# Mutating a minibinder against a Carboxydocella hydrogenase maturation protease

The starting design was a helical minibinder of 91 residues, modelled against a hydrogenase maturation protease from Carboxydocella. All structures and outcomes here were computed rather than measured, and real binding may differ.

Target sequence: MAKPVVLGLGNPLYRDEGIGIHLLQRLRQSGLASQIKLVDGGTGGLSLLPVIETAAQLLIIDAVNWDKPPGTVGLFSYEQLIQLARPRLSPHQVALADLLALACWRGKLPPDLVLLGIQPADIRPGLELSPQVKAAIPVALEQVYDIIAFYFGAGWHC

Starting design: MEELIKKILDALKKGDKEGLSKLIYDQFDKLRKAGDPDASQKMFYLYLDVKKEMRKLGFSAKDFKELAKAFRANYRQYKKDVKEDKKKKKQ

Modelled complex:
Amino acid sequence: MAKPVVLGLGNPLYRDEGIGIHLLQRLRQSGLASQIKLVDGGTGGLSLLPVIETAAQLLIIDAVNWDKPPGTVGLFSYEQLIQLARPRLSPHQVALADLLALACWRGKLPPDLVLLGIQPADIRPGLELSPQVKAAIPVALEQVYDIIAFYFGAGWHC
Amino acid sequence: MEELIKKILDALKKGDKEGLSKLIYDQFDKLRKAGDPDASQKMFYLYLDVKKEMRKLGFSAKDFKELAKAFRANYRQYKKDVKEDKKKKKQ
Repeated sequence: MAKPVVLGLGNPLYRDEGIGIHLLQRLRQSGLASQIKLVDGGTGGLSLLPVIETAAQLLIIDAVNWDKPPGTVGLFSYEQLIQLARPRLSPHQVALADLLALACWRGKLPPDLVLLGIQPADIRPGLELSPQVKAAIPVALEQVYDIIAFYFGAGWHC
Repeated sequence: MEELIKKILDALKKGDKEGLSKLIYDQFDKLRKAGDPDASQKMFYLYLDVKKEMRKLGFSAKDFKELAKAFRANYRQYKKDVKEDKKKKKQ
């Protein structure tokens, strides 16, 4: 059985747009690191298609604008993601949705696919997360652990 | 949903693994038969809500492991049941 894949997306040069990458770094240093495959997907593109199509169990972590208070952490299925209003999505989120749709059309969408989205406060150029998104990191990490346990069944330490 | 949480907590206190599994299975099955497209997500949030109550009440690490096992097993069964439903529509 292949390890669950955790794919972090975003651009750490644009403040909260880098939250997926920041969370990957925290996961690399966690007790989960040996039980999951961590992939830094950056801002994506077609090169992510093999990662998506070969994963049996895939968690995607990214900043998602779905009109919630900044720092809100939420779960999305593939179906929920494609129903989000496209004008609210960043360019890389539109690209992700299109890429997932392509995988789906090819019959290779992972059977266990979950996206963890964090509502951004500030996506201007800069290396630091906004206070609201930085404050969401503990909650987001806890939900990653719970997602792995509930959806993927990977063992974990407690 | 609060009544279900209380029943789950009671089953954990009693060590009633079969009762725990049945409570979770029945809720998954109810959502599946209703055709709820968000069933898995709703059950994930139920799992989190039960964990929150268990922390307040001081349940053991063993109890948390039993809860996780029960939800995971029933999530897998739910996925199988959905797949079987799709096969029956094709026949």

The binder lay with helices 3 and 4 against the target's C-terminal helix and neighboring strands and loops. Binder F44, Y47, F71 and Y75 gathered around target F150, with F44 also reaching target L75, D146, I147 and Y151. Binder L48 rested on target D146, and binder R72 on target G153.

Polar contacts bordered this patch. Binder K51, R55 and K79 formed salt bridges with target D146, E142 and D112, respectively, while binder D38 and Q41 hydrogen-bonded to target Q80. Each round mutated the incumbent, the best design up to that point, and was compared with it. Mutations always refer to the binder.

## Round 1: D38A/L48M

With D38A/L48M, computed binding went down sharply. Binder D38, in a loop, had hydrogen-bonded to target Q80, and L48, in helix 3, had rested against target D146. Alanine cannot make that side-chain bond, and methionine is more flexible than leucine. The variant had no reliable pose, and the loss could not be assigned to either mutation.

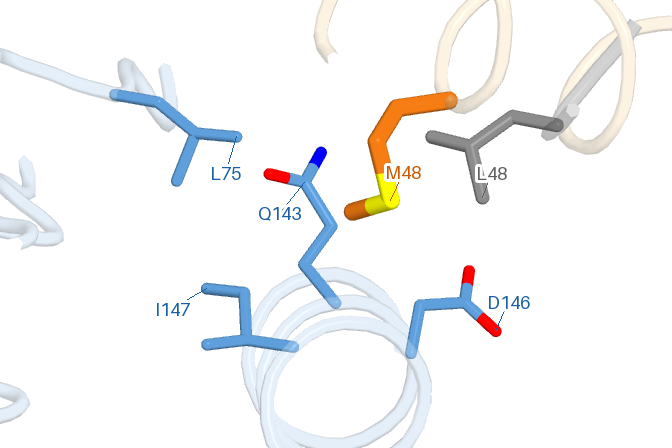
L48M is shown with the old side chain in gray, the new one in orange, and target L75, Q143, D146 and I147 in blue. Each close-up shows one of several predicted models, with close polar atoms joined by dashes; the discussion ignores those that don't recur across predictions.

## Round 2: R72L/Y75M

The helix 4 pair R72L/Y75M gave a far poorer predicted binder. Binder R72 had touched target G153, while binder Y75 had hydrogen-bonded to target D112 and lain against F150 and Y151. Both replacements removed hydrogen-bonding groups, and one also removed an aromatic ring. No dependable pose emerged to distinguish their effects.

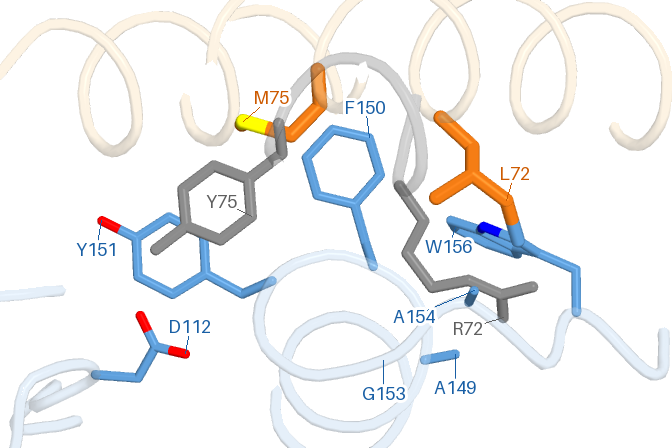
R72L and Y75M are shown with target D112, A149, F150, Y151, G153, A154 and W156.

## Round 3: L48F

L48F scored far below the incumbent, still the starting design. The model could not place this variant with confidence. Leucine had sat against target D146, and a large, rigid ring may have been hard to accommodate beside that carboxylate.

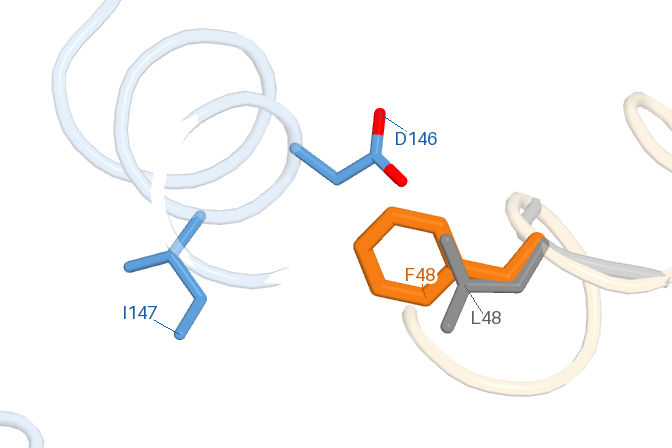
L48F is shown near target D146 and I147, with the variant laid onto the earlier design's pose.

## Round 4: F64I

Predicted affinity rose with F64I, which became the incumbent. Neither residue at this helix 4 position made lasting contact with the target, but binder R72 gained packing against target W156. The effect was presumably indirect, perhaps a change in how helix 4 settled against the rest of the binder.

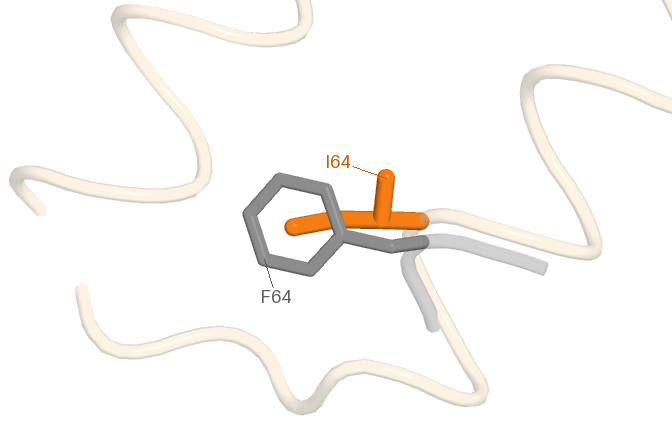
F64I is shown with no target residue close enough to be drawn.

## Round 5: M43L

The M43L variant was predicted to bind more weakly and was set aside. Both side chains at this helix 3 position only grazed target F150. Elsewhere, binder D38 lost its hydrogen bond to target Q80, and binder R72 lost both a hydrogen bond to the backbone of target Y151 and its contact with F152. Branched leucine may have shifted packing that flexible methionine had accommodated.

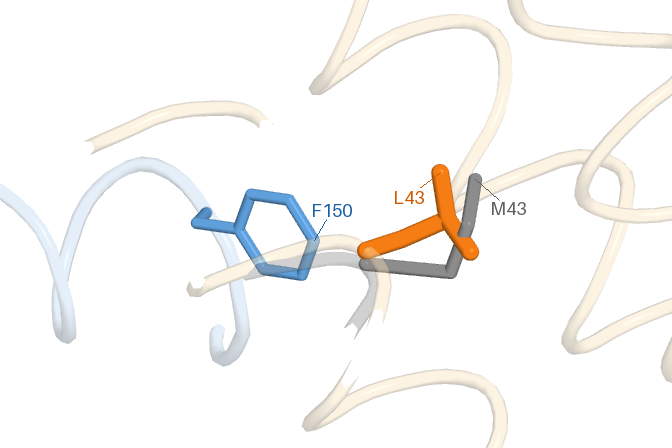
M43L is shown beside target F150.

## Round 6: K65L

Computed binding went up with K65L, and it joined F64I in the incumbent. In helix 4, lysine had lain against target W156 and H157, whereas leucine touched only W156. The contacts alone did not explain the gain, although an uncharged, hydrophobic side chain plausibly made a better partner for the tryptophan ring.

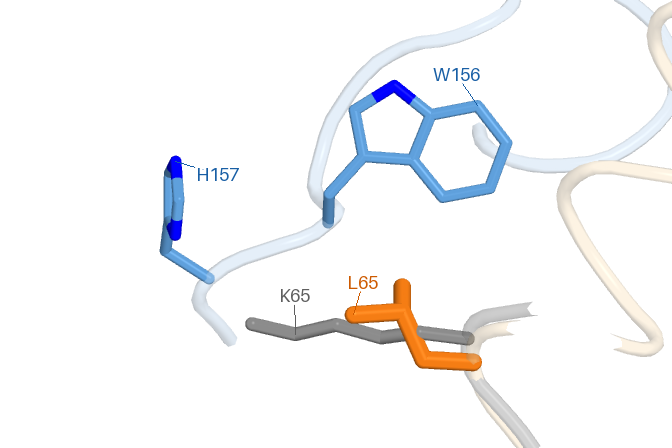
K65L is shown with target W156 and H157.

## Round 7: A68F

A68F caused a steep fall in predicted affinity. The helix 4 alanine had only brushed target W156, and the variant yielded no trustworthy pose. Phenylalanine may have been too large or too rigid for the space available.

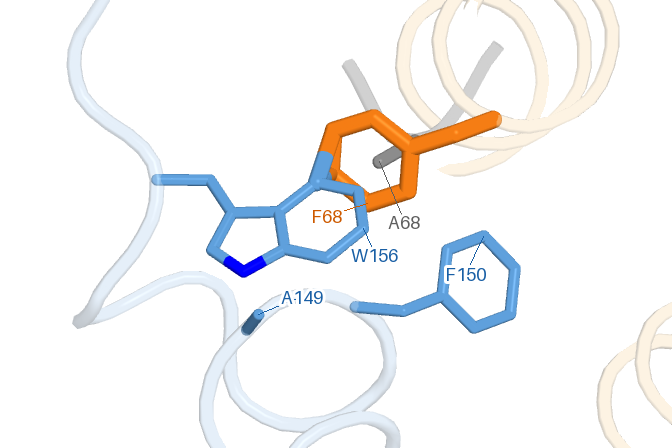
A68F is shown among target A149, F150 and W156.

## Round 8: F44L

With F44L, the design was a much poorer predicted binder and had no well-defined pose. From helix 3, binder F44 had spanned target L75, D146, I147, F150 and Y151. Leucine kept the hydrophobic character but probably could not fill this broad site or match the ring's packing against the target's aromatic residues.

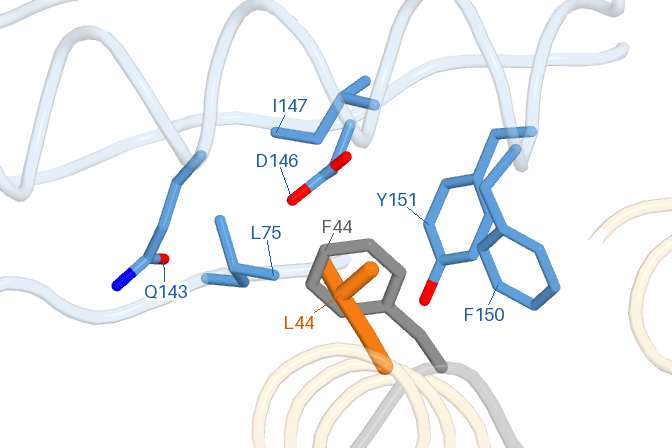
F44L is shown with target L75, Q143, D146, I147, F150 and Y151.

## Round 9: S40V/L48R

S40V/L48R scored about level with the incumbent and was not carried forward. Binder S40 had skimmed target F150 and Y151, and valine made firmer contact with Y151. Arginine at position 48 kept the packing on target D146, formed a salt bridge with it and reached Q143.

A flexible, positive side chain thus seemed more compatible with this acidic surface than the phenylalanine of round 3. The added contacts brought no net predicted gain, however, and one mutation could have offset the other.

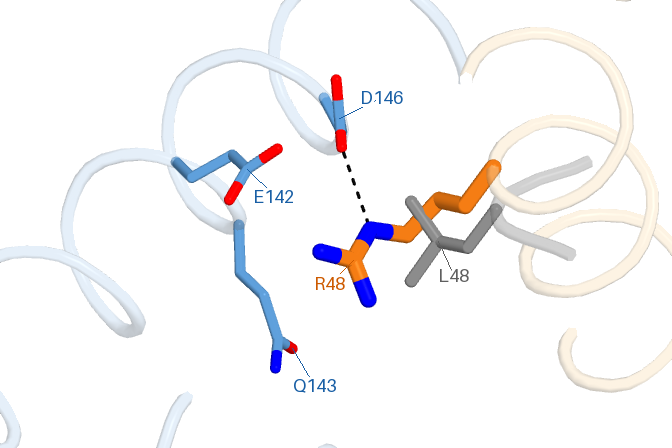
L48R is shown with target E142, Q143 and D146.

## Round 10: Q41Y

Computed binding went down with Q41Y. The helix 3 glutamine had hydrogen-bonded to target Q80 and the backbone of target L75. Tyrosine instead lay against target L75, F76, S77 and Y151 and bonded to the F76 backbone, while the backbone of binder S40 gained a hydrogen bond to target Y151. The wider contact apparently did not compensate for losing the amide's hydrogen bonds.

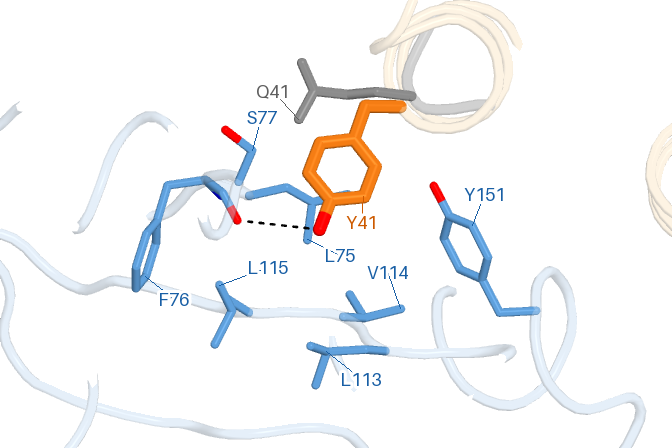
Q41Y is shown with target L75, F76, S77, L113, V114, L115 and Y151.

## Round 11: Y75W

Y75W lowered predicted affinity. Tryptophan preserved the packing on target F150 and Y151 but lost the tyrosine's hydrogen bond to target D112. Binder K79 also lost its bond to the backbone of target P111, and new hydrogen bonds from binder S40 to target Y151 did not rescue the design. Tyrosine probably suited the site because its ring met the aromatic patch while its hydroxyl reached the aspartate.

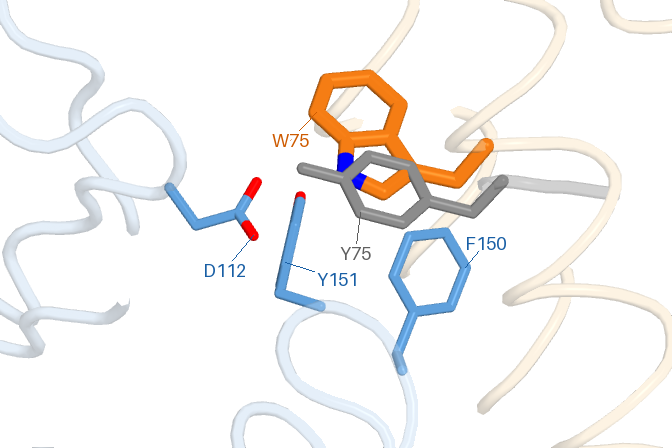
Y75W is shown with target D112, F150 and Y151.

## Round 12: M43Y

The M43Y variant scored well below the incumbent. Tyrosine, like methionine, made only glancing contact with target F150, and binder Y75 lost its hydrogen bond to target D112. As with M43L, contacts were lost away from the mutation, suggesting that methionine helped position the surrounding interface.

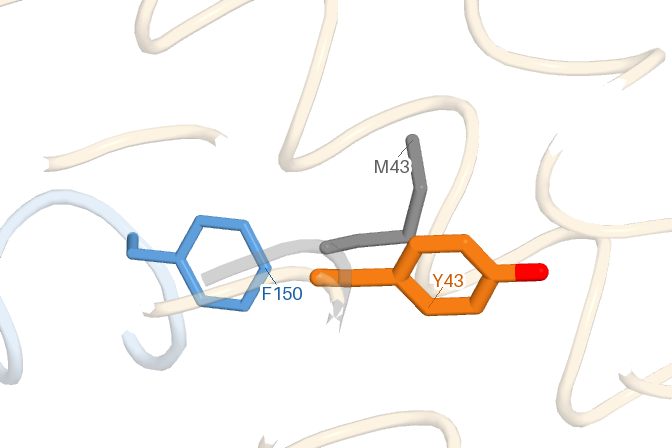
M43Y is shown next to target F150.

## Round 13: R72L

R72L on its own was predicted to bind far more weakly, and no convincing pose was found. In the incumbent, binder R72 had hydrogen-bonded to the backbone of target Y151 and lain against F152, G153 and W156. Leucine offered no donor for the backbone carbonyls at the end of the target helix, a likely cause of the loss. This mutation might therefore have been enough to account for round 2.

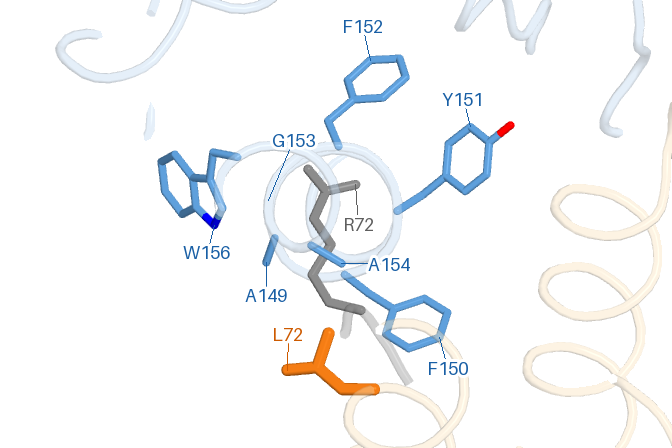
R72L is shown with target A149, F150, Y151, F152, G153, A154 and W156.

## Round 14: F71L

Predicted affinity fell markedly with F71L. Leucine in helix 4 still packed against target F150, as phenylalanine had, so the contacts did not explain the result.

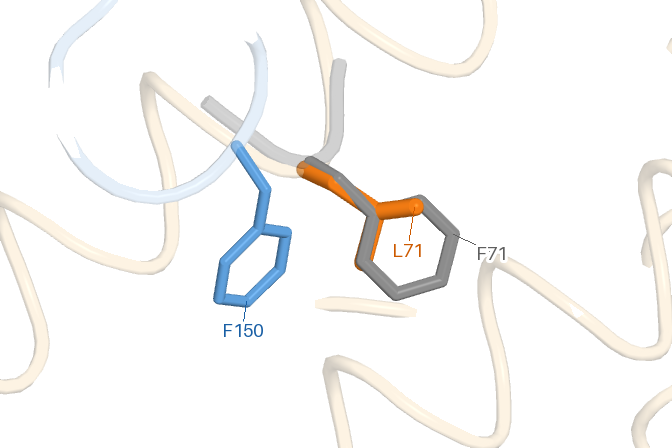
F71L is shown against target F150.

## Round 15: Y25A/A68I

Y25A/A68I was a better predicted binder, and both mutations entered the incumbent. Position 25, in helix 2, made no persistent target contact before or after. At position 68, alanine's light touch on target W156 gave way to isoleucine packing against target A149 and F150. A medium-sized aliphatic side chain may have filled space that could not take phenylalanine, but the gain could not be credited to either mutation alone.

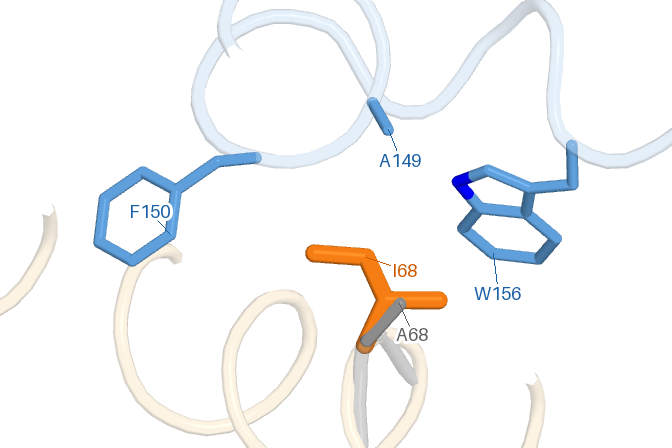
A68I is shown with target A149, F150 and W156.

## Round 16: R72H

With R72H, computed binding went up, and the mutation was retained. Histidine kept the packing on target F152, G153 and W156 but hydrogen-bonded to the backbone of target F150 rather than Y151. Binder M43, L65 and I68 also gained packing on target F150, H157 and W156, respectively. Unlike leucine, histidine could still donate a hydrogen bond, and its shorter reach may have let the surfaces sit closer.

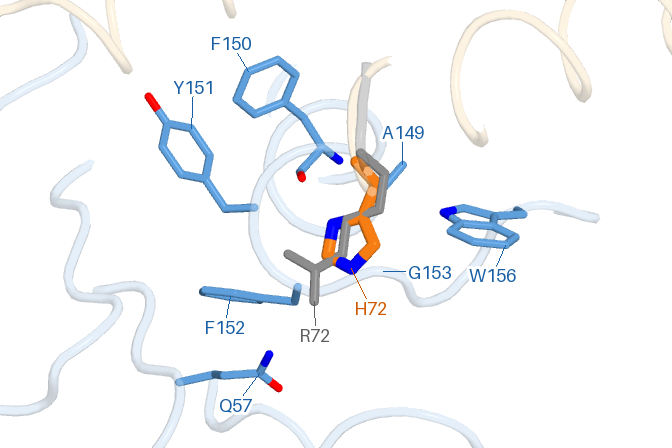
R72H is shown with target Q57, A149, F150, Y151, F152, G153 and W156.

## Round 17: F71V

F71V left predicted affinity essentially unchanged, so the incumbent kept F71. Valine also packed against target F150. An aromatic ring therefore seemed dispensable here, at least in this background. The contacts did not reveal why leucine had fared so much worse, and the incumbent had changed between the two tests.

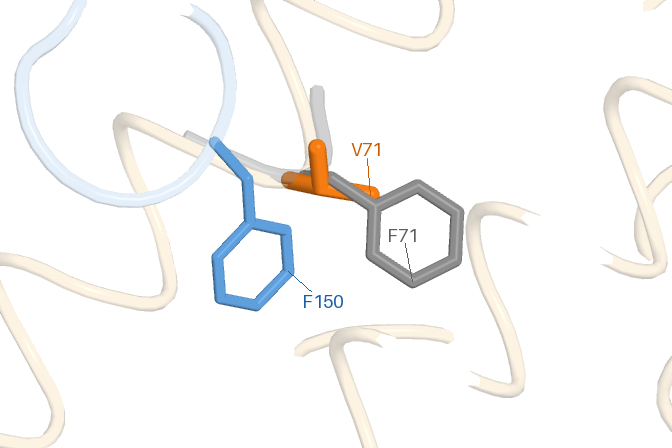
F71V is shown beside target F150.

## The final design

The best design carried Y25A/F64I/K65L/A68I/R72H. It scored far above the starting design, and its interface was predicted with confidence.

Final sequence: MEELIKKILDALKKGDKEGLSKLIADQFDKLRKAGDPDASQKMFYLYLDVKKEMRKLGFSAKDILELIKAFHANYRQYKKDVKEDKKKKKQ

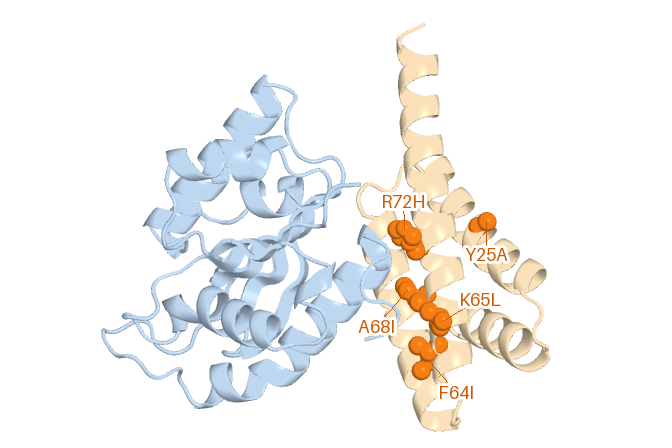
The final complex is shown with the target in pale blue, the binder in pale orange, and side chains that differ from the start as orange spheres.

## What the predictions favor

The predictions favored a hydrophobic center around target F150 and Y151, with phenylalanine at binder position 44, methionine at 43 and tyrosine at 75, whose hydroxyl reached target D112. Position 71 accepted phenylalanine or valine. Toward target W156, they favored aliphatic side chains at binder positions 65 and 68, the latter tested together with Y25A, and a hydrogen-bond donor at 72, preferably histidine. Isoleucine at 64 helped without steadily touching the target.

The preferred rim was polar. Binder Q41 bonded to target Q80 and the L75 backbone, while binder K51 paired with target D146, R55 with E142, and R76 and K79 with D112. These salt bridges were present in the final model but were not tested by mutating them.

The changes to avoid, by these predictions, were phenylalanine at binder position 48 or 68, tyrosine at 41 or 43, tryptophan at 75, and leucine at 43, 44, 71 or 72. Extra contacts were a poor guide to computed binding when they came at the cost of existing hydrogen bonds.